User: The target is a helix-turn-helix domain-containing protein from Erysipelotrichales.

Target sequence: MAKHLTDAKKKKIIADYVGCGNYSEVARKNKVSKDTVRRLCNRTDILQKAQEKKEQNTKDMLEYLDNKKQDAMEFIDMALASMMEPEKLKKSSVQALATSIGIIIDKFTPTVQTDQSLEKLDKVLEKIGGVI

Starting minibinder: SEELIEAIAEFLEKIKELLKELVLAGGNKEEQSEKIEEIADIIEEEFEELMEKATNEEQKELVKVVVILAIKVTKVVYRLLN

Predicted starting complex, target first:
């Protein structure tokens, strides 16, 4: 016996598809078959709206990633500007400043992370620290 | 010495440019790893050259502090991206 979808359920399935553009995800969320979602959403107007939403979501993600890069660049500029002041370099206050910045940096570093990307850098740090 | 101070400034400018390239790699792990290894190689090489220019113990300590800070800034930038 075939199951009949209510108009409200069809409307929800279509709205969910416009929001994500993924037949399988909508099928799982609404507990219907993937083919049912495809039959309901395979219309030019619905496919157009889903594509527009996907493009907007992509734009929003790229903007978020750009903001993360901006924060990192601002931190680089602040830290390096503090170290590059000529009067501080000449007056040997750089050691105190670098120690203070190093303490602040250590507080923002995760407690333990074994990361192969940092392994070579940590080996260089150990070599330099051994000379100290 | 003016020669050591200029060399330190040049080192920090080079590190700054490499860190900007690391930021531009974004979430690309392969590009991040390549840039971090390049930064590590440059830090190691420049540390030896800067120590050669340092003529007393105070200047040697300055070089060590600056280079260690460059390493720590690199690690913080990496953490901010991830």
């Amino acid at each position: 016996m075939a199951k009949h979808l209510t108009d409200a359920k069809k409307k929800k399935i279509i709205a969910d598809y416009v929001g994500c553009g993924n037949y399988s995800e909508v099928a799982r969320k609404n507990k219907v078959s993937k083919d049912t979602v495809r039959r309901l959403c395979n219309r030019t107007d619905i496919l157009q709206k889903a594509q527009e939403k996907k493009e907007q979501n992509t734009k929003d993600m790229l903007e978020y990633l750009d903001n993360k890069k901006q924060d990192a660049m601002e931190f680089i500029d602040m830290a390096l500007a503090s170290m590059m002041e000529p009067e501080k370099l000449k007056k040997s206050s750089v050691q105190a400043l670098a120690t203070s910045i190093g303490i602040i940096i250590d507080k923002f570093t995760p407690t333990v992370q074994t990361d192969q990307s940092l392994e070579k850098l940590d080996k260089v740090l150990e070599k330099i620290g051994g000379v100290i | 010495s003016e020669e050591l101070i200029e060399a330190i400034a040049e080192f920090l400018e080079k590190i700054k440019e490499l860190l900007k390239e690391l930021v531009l790699a974004g979430g690309n792990k392969e590009e991040q790893s390549e840039k971090i290894e390049e930064i590590a190689d440059i830090i190691e090489e420049e540390f030896e050259e800067l120590m050669e220019k340092a003529t007393n113990e105070e200047q040697k300590e300055l070089v060590k502090v600056v280079v260690i800070l460059a390493i720590k800034v690199t690690k913080v930038v990496y953490r901010l991206l991830n």

Model: All structures and outcomes discussed here are computed, and none is an experimental measurement.

User: What does V23I do to the binder?

Model: Predicted affinity stays about the same. The starting design has no reliable placement on the target, and an extra methylene in the binder's first helix does not supply one. The starting sequence remains the working design.

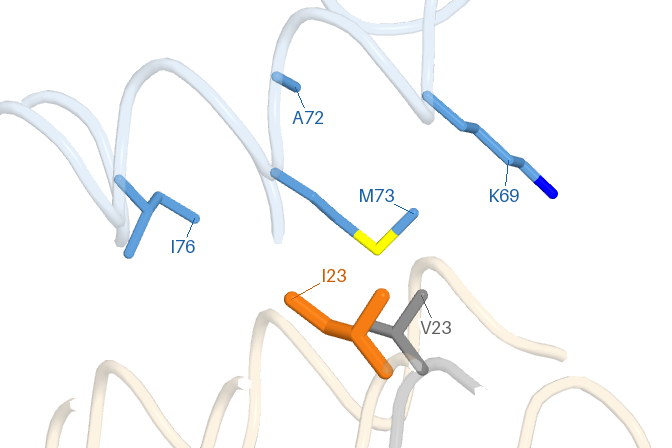
V23I near target K69, A72, M73 and I76, with the old side chain gray, the new one orange and target residues blue. In every panel, a dashed line is a polar contact in that particular model; a bond that most other predictions lack is treated as absent in the text.

User: And K75V, in the third helix?

Model: The modelled interaction is essentially unchanged. With either lysine or valine the binding arrangement is uncertain, so there are no dependable contacts to compare. K75 stays.

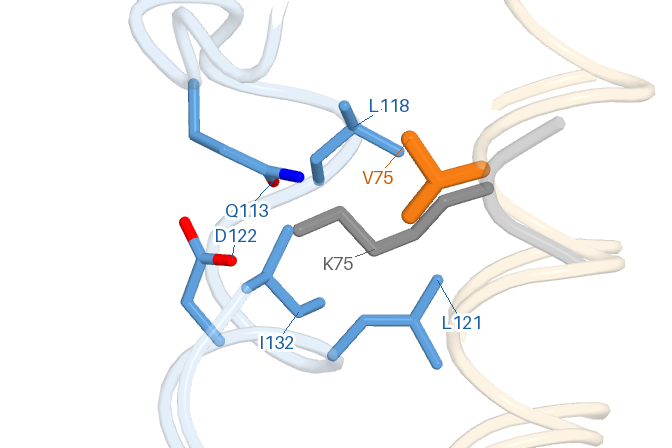
K75V near target Q113, L118, L121, D122 and I132.

User: What about I36N, in the second helix?

Model: This mutation is computed to be strongly favorable. The binder now settles into a defined position, where N36 hydrogen-bonds to the backbone of target S117 and rests against target L121. An amide can make a directional bond that isoleucine's side chain cannot, which may help fix the orientation. This mutant becomes the working design.

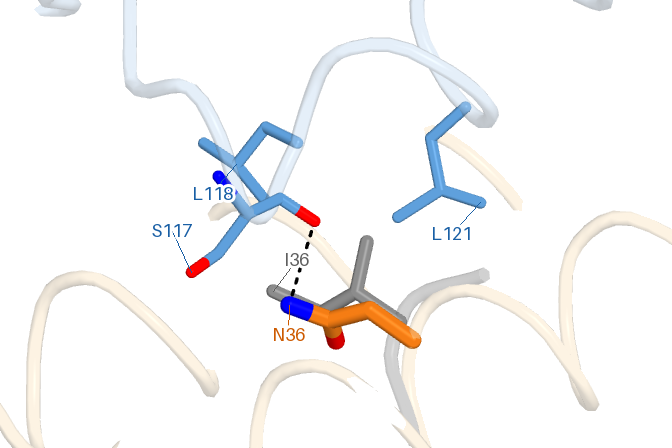
I36N with target S117, L118 and L121.

User: How does I5D/N82Q compare with that?

Model: It is expected to reduce affinity, so it is dropped. Binder I5 nestles against target P86, L89 and K90, whereas aspartate only grazes the last two. Binder N82 skims target K68, and glutamine finds no lasting partner. Putting a charge on a largely nonpolar patch is a plausible cause, though the mutations are not separated.

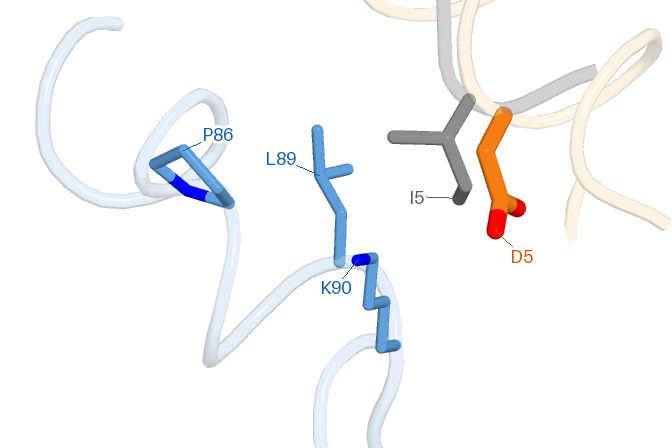
I5D with target P86, L89 and K90.

User: What happens with V73I/V76T?

Model: The modelled interaction gets stronger. Binder I73 keeps valine's contacts with target F75 and A79 and also reaches I101. Binder T76 stays on target F75 while trading F108 for T109. Elsewhere, binder K75 meets target L121 and binder Y78 hydrogen-bonds to target S117. The third helix may sit more snugly, but neither mutation can be credited alone. Both enter the working design.

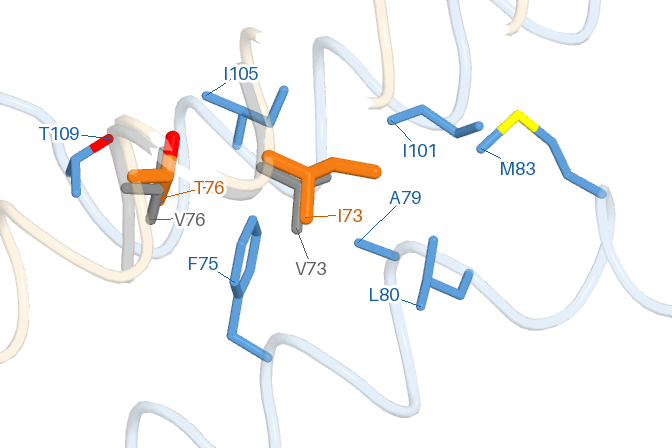
V73I/V76T with target F75, A79, L80, M83, I101, I105 and T109.

User: And G27I/L80S?

Model: A large drop in affinity is predicted, and the pair is discarded. Binder I27 leans on target L65, which glycine hardly reaches. However, binder L80 lies among target A72, F75, F108 and T109, and serine keeps only F108, adding a backbone hydrogen bond to K68. Vacating that hydrophobic site probably hurts, although replacing a flexible loop glycine could also contribute.

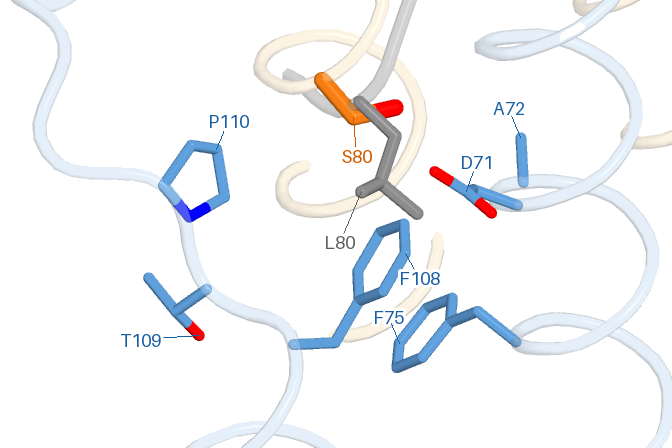
L80S with target D71, A72, F75, F108, T109 and P110.

User: What does L19F/K75S do?

Model: It is computed to be highly unfavorable. In the working design, binder L19 touches target I76, while binder K75 lies along target L118 and L121 and forms a salt bridge with D122. The mutant has no reliable placement at all. Serine lacks lysine's reach and charge, and phenylalanine may crowd its site, so either could be responsible. Neither is kept.

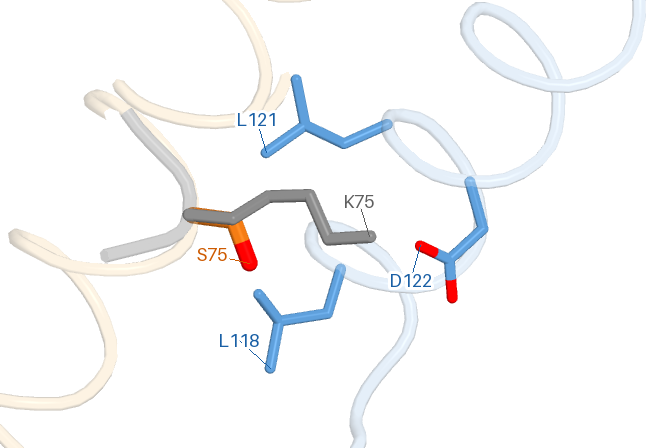
K75S with target L118, L121 and D122.

User: How about E37D/V67S/L69N?

Model: These mutations together are expected to enhance affinity. Binder positions 37 and 67 keep their respective target partners, K120 and I128. Binder L69 contacts target M83, L97, A98 and I101; asparagine retains M83 and I101 and hydrogen-bonds to the L97 backbone. Nearby, binder V65 gains contact with target L97 and A98. A polar anchor amid nonpolar packing may help, but its share is not isolated. All three join the working design.

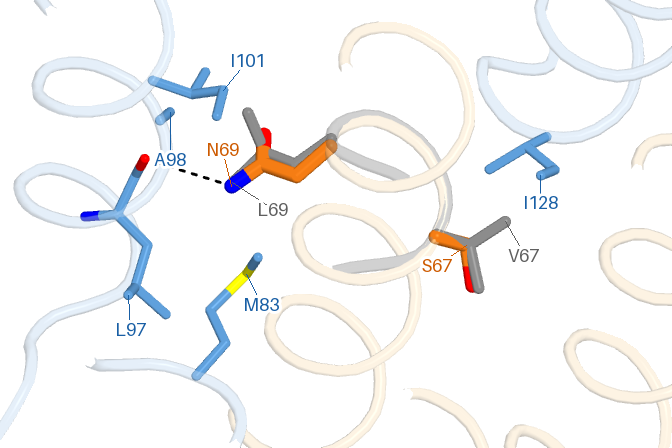
L69N and V67S with target M83, L97, A98, I101 and I128.

User: What is the effect of F47I/I73V/N82D?

Model: The modelled interaction gets weaker, so the working design stands. Binder position 47 still touches target I128, position 73 still meets target F75, A79, L80 and I101, and binder D82 adds a backbone hydrogen bond to target K68. Smaller side chains might pack less fully, and binder Y78 loses its hold on target D115, but the contacts do not identify a cause.

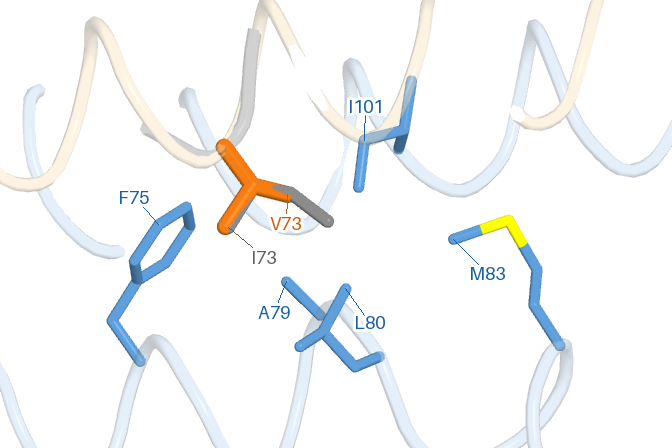
I73V with target F75, A79, L80, M83 and I101.

User: And K72R/R79Q?

Model: Predicted affinity hardly moves. Binder R72 rests on target I105, which lysine only brushes. Binder Q79 gives up arginine's contact with target V112 but preserves the hydrogen bond to the Q113 backbone, so that bond does not need a charged side chain. The pair is not adopted.

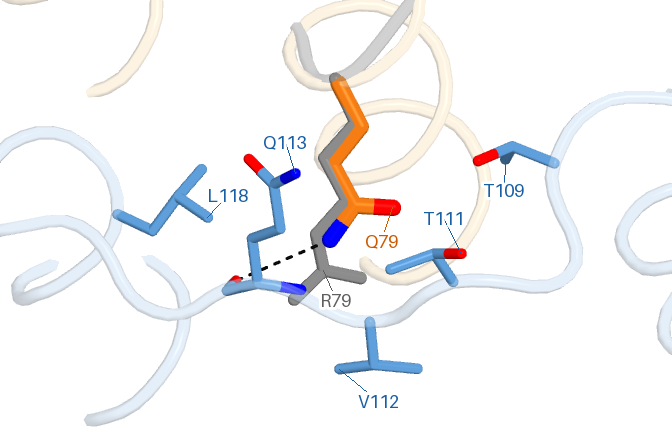
R79Q with target T109, T111, V112, Q113 and L118.

User: What does A9M change?

Model: It is computed to be neutral. Alanine scarcely reaches target M84, while methionine lies against M84, P86 and L89. Meanwhile, binder K16 loses its contact with target M84 and its salt bridge to D77. The gains and losses may cancel, and A9 stays.

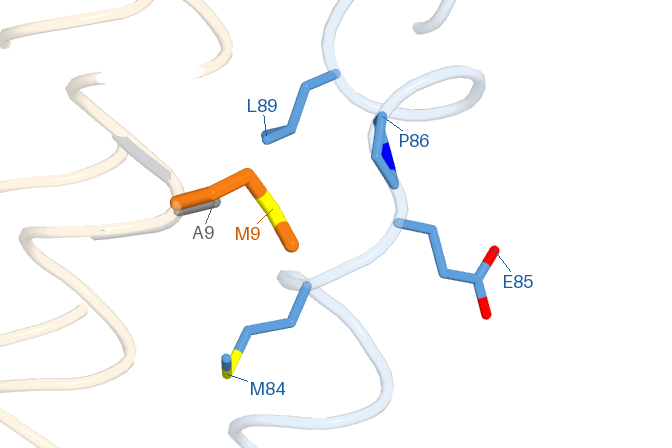
A9M with target M84, E85, P86 and L89.

User: What if the two mutations A9M/L80I are made together?

Model: The modelled interaction is about as strong as the working design's, so neither is retained. M9 behaves as before. Binder I80 keeps leucine's contacts with target A72, F75 and F108, exchanging T109 for D71. Since A9M alone is neutral, isoleucine appears to be an adequate substitute here.

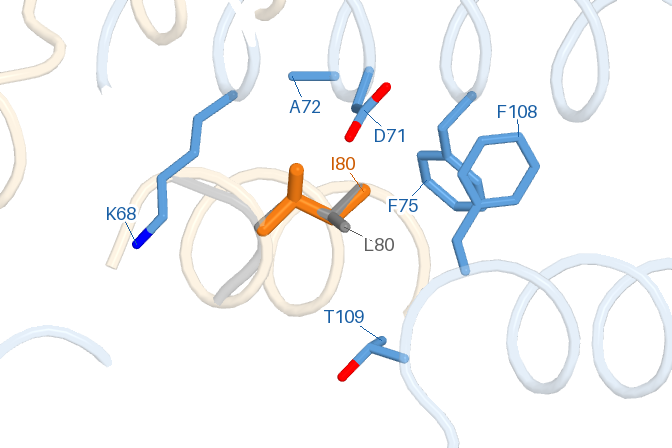
L80I with target K68, D71, A72, F75, F108 and T109.

User: And Y78F?

Model: No real change in affinity is expected. Removing the hydroxyl eliminates hydrogen bonds to target D115 and S117, yet the ring still lies against D115, S117 and L118. This suggests those bonds add little, perhaps because water can replace them. The working design keeps Y78.

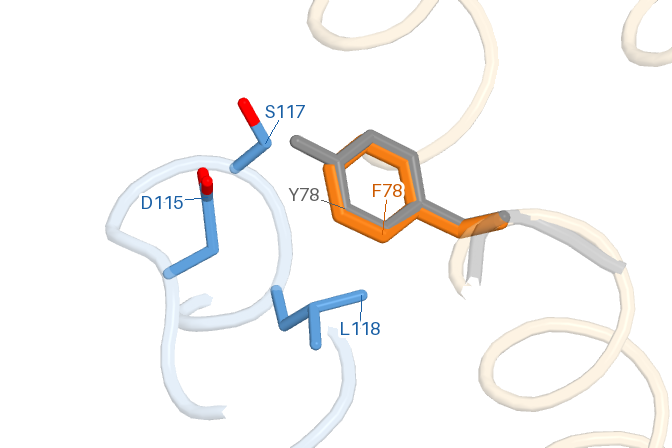
Y78F with target D115, S117 and L118.

User: How does T74W fare?

Model: The prediction is about level with the working design. Tryptophan, like threonine, touches target L121. Binder I39 gains contact with that leucine while binder N36 and K75 lose it, so the bulk seems merely to rearrange the packing. T74 stays.

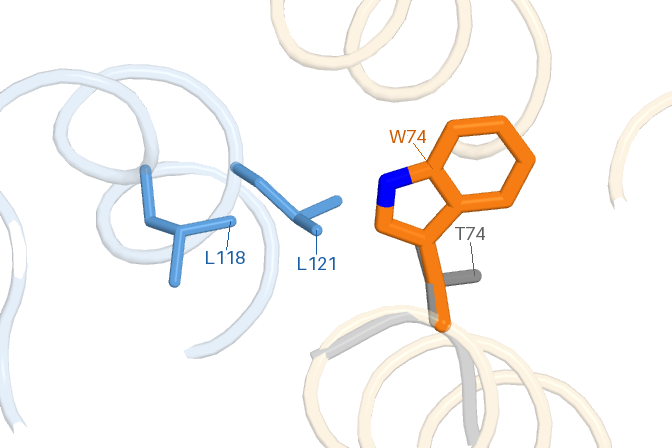
T74W with target L118 and L121.

User: What about K20Y/L80I?

Model: This mutant is computed to be neither favorable nor unfavorable, and it is set aside. Binder Y20 keeps lysine's contact with target M73, adds I76 and hydrogen-bonds to D77, while binder K16 loses its salt bridge to that aspartate. One polar partner may simply replace another. Binder I80 again trades target T109 for D71.

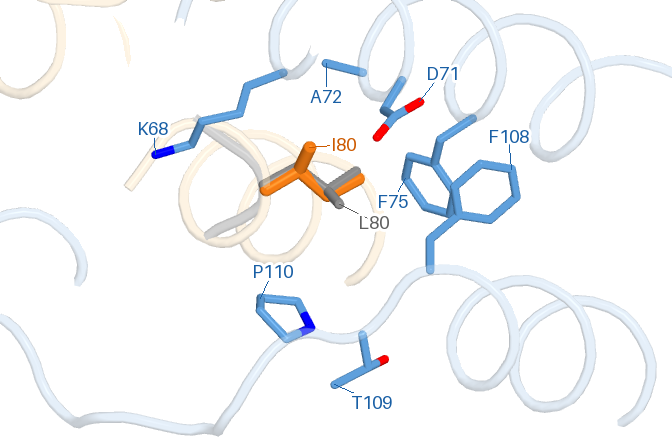
L80I with target K68, D71, A72, F75, F108, T109 and P110.

User: And E44D/L80Y/L81I?

Model: Affinity is expected to fall, so these are not carried forward. Binder D44 preserves the contact with target V124 and the salt bridge to K127, but no longer packs along that lysine. Binder Y80 hydrogen-bonds to target K68 and D71 and keeps F108, leaving A72, F75 and T109. Binder I81 only grazes target A72, losing leucine's K69 contact and backbone bond to K68. The new polar bonds may not repay the lost packing, though no single mutation can be blamed.

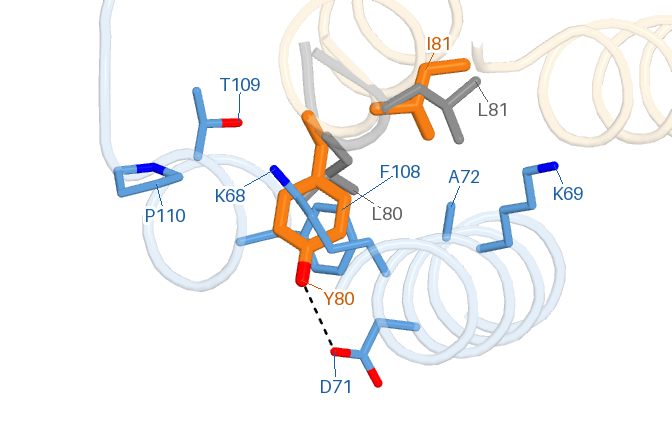
L80Y and L81I with target K68, K69, D71, A72, F108, T109 and P110.

User: What does L80F do on its own?

Model: It is computed to be unfavorable. Phenylalanine retains target A72, F75, F108 and T109 and adds D71, so lost contacts do not explain the result. A rigid ring may fit this site less comfortably than a branched aliphatic chain, which would also agree with the isoleucine and tyrosine mutants. Binder L80 stays.

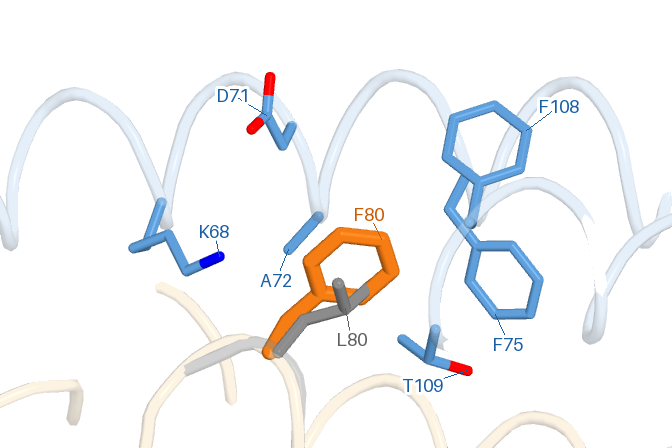
L80F with target K68, D71, A72, F75, F108 and T109.

User: And V77A?

Model: The modelled interaction holds roughly steady. Alanine keeps valine's contact with target I76 but loses F75. Binder T76 and L80 now touch target P110, and binder L81 meets target A72, which may compensate. The mutation is not adopted.

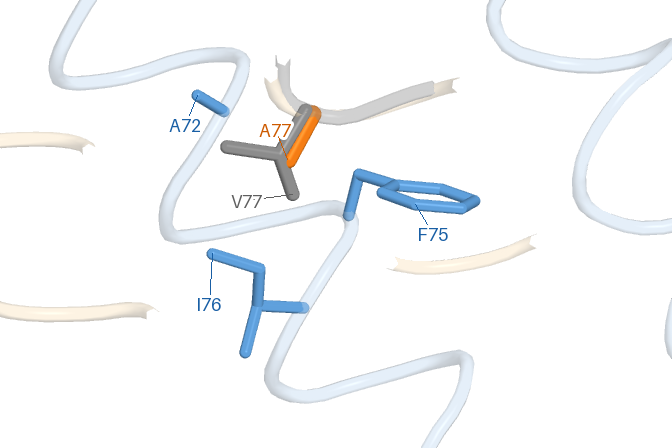
V77A with target A72, F75 and I76.

User: Which design comes out best overall?

Model: The working design with I36N, E37D, V67S, L69N, V73I and V76T. It has a confidently modelled interface and is predicted to bind far better than the starting design.

Final sequence: SEELIEAIAEFLEKIKELLKELVLAGGNKEEQSEKNDEIADIIEEEFEELMEKATNEEQKELVKVVSINAIKITKTVYRLLN

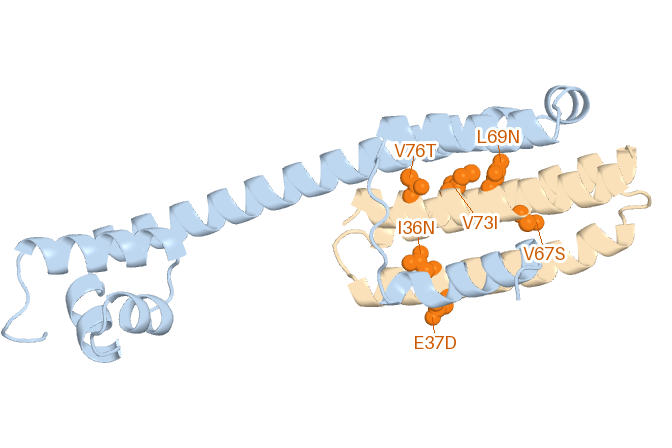
The final complex, with the target pale blue, the binder pale orange and side chains that differ from the start as orange spheres.

User: What does this target want from a binder?

Model: The predictions favor broad nonpolar packing with well-placed polar anchors. The clearest preference is asparagine at binder position 36, bonding to the backbone of target S117. Binder N69 makes a similar bond to target L97, though its support comes from a combined mutant.

The binder's third helix carries much of the interface. I73, T76 and a medium-sized aliphatic residue at 80, leucine or isoleucine, surround target F75. Binder I68, I71 and K75 cover the target's L118 to I128 stretch, with the long, positive K75 reaching D122. From the second helix, acidic D41, E44 and E48 pair with target K120 and K127. On the first, hydrophobic I5, L12 and L19 cover target L89, M83 and I76, respectively.

The predictions argue against an aromatic residue at binder position 80. Less certainly, because they come with other mutations, they also disfavor aspartate at 5, phenylalanine at 19 and serine at 75 or 80. Extra bulk at 9 or 74 brings no computed gain, while the Y78 hydroxyl and the larger side chain at 77 appear dispensable.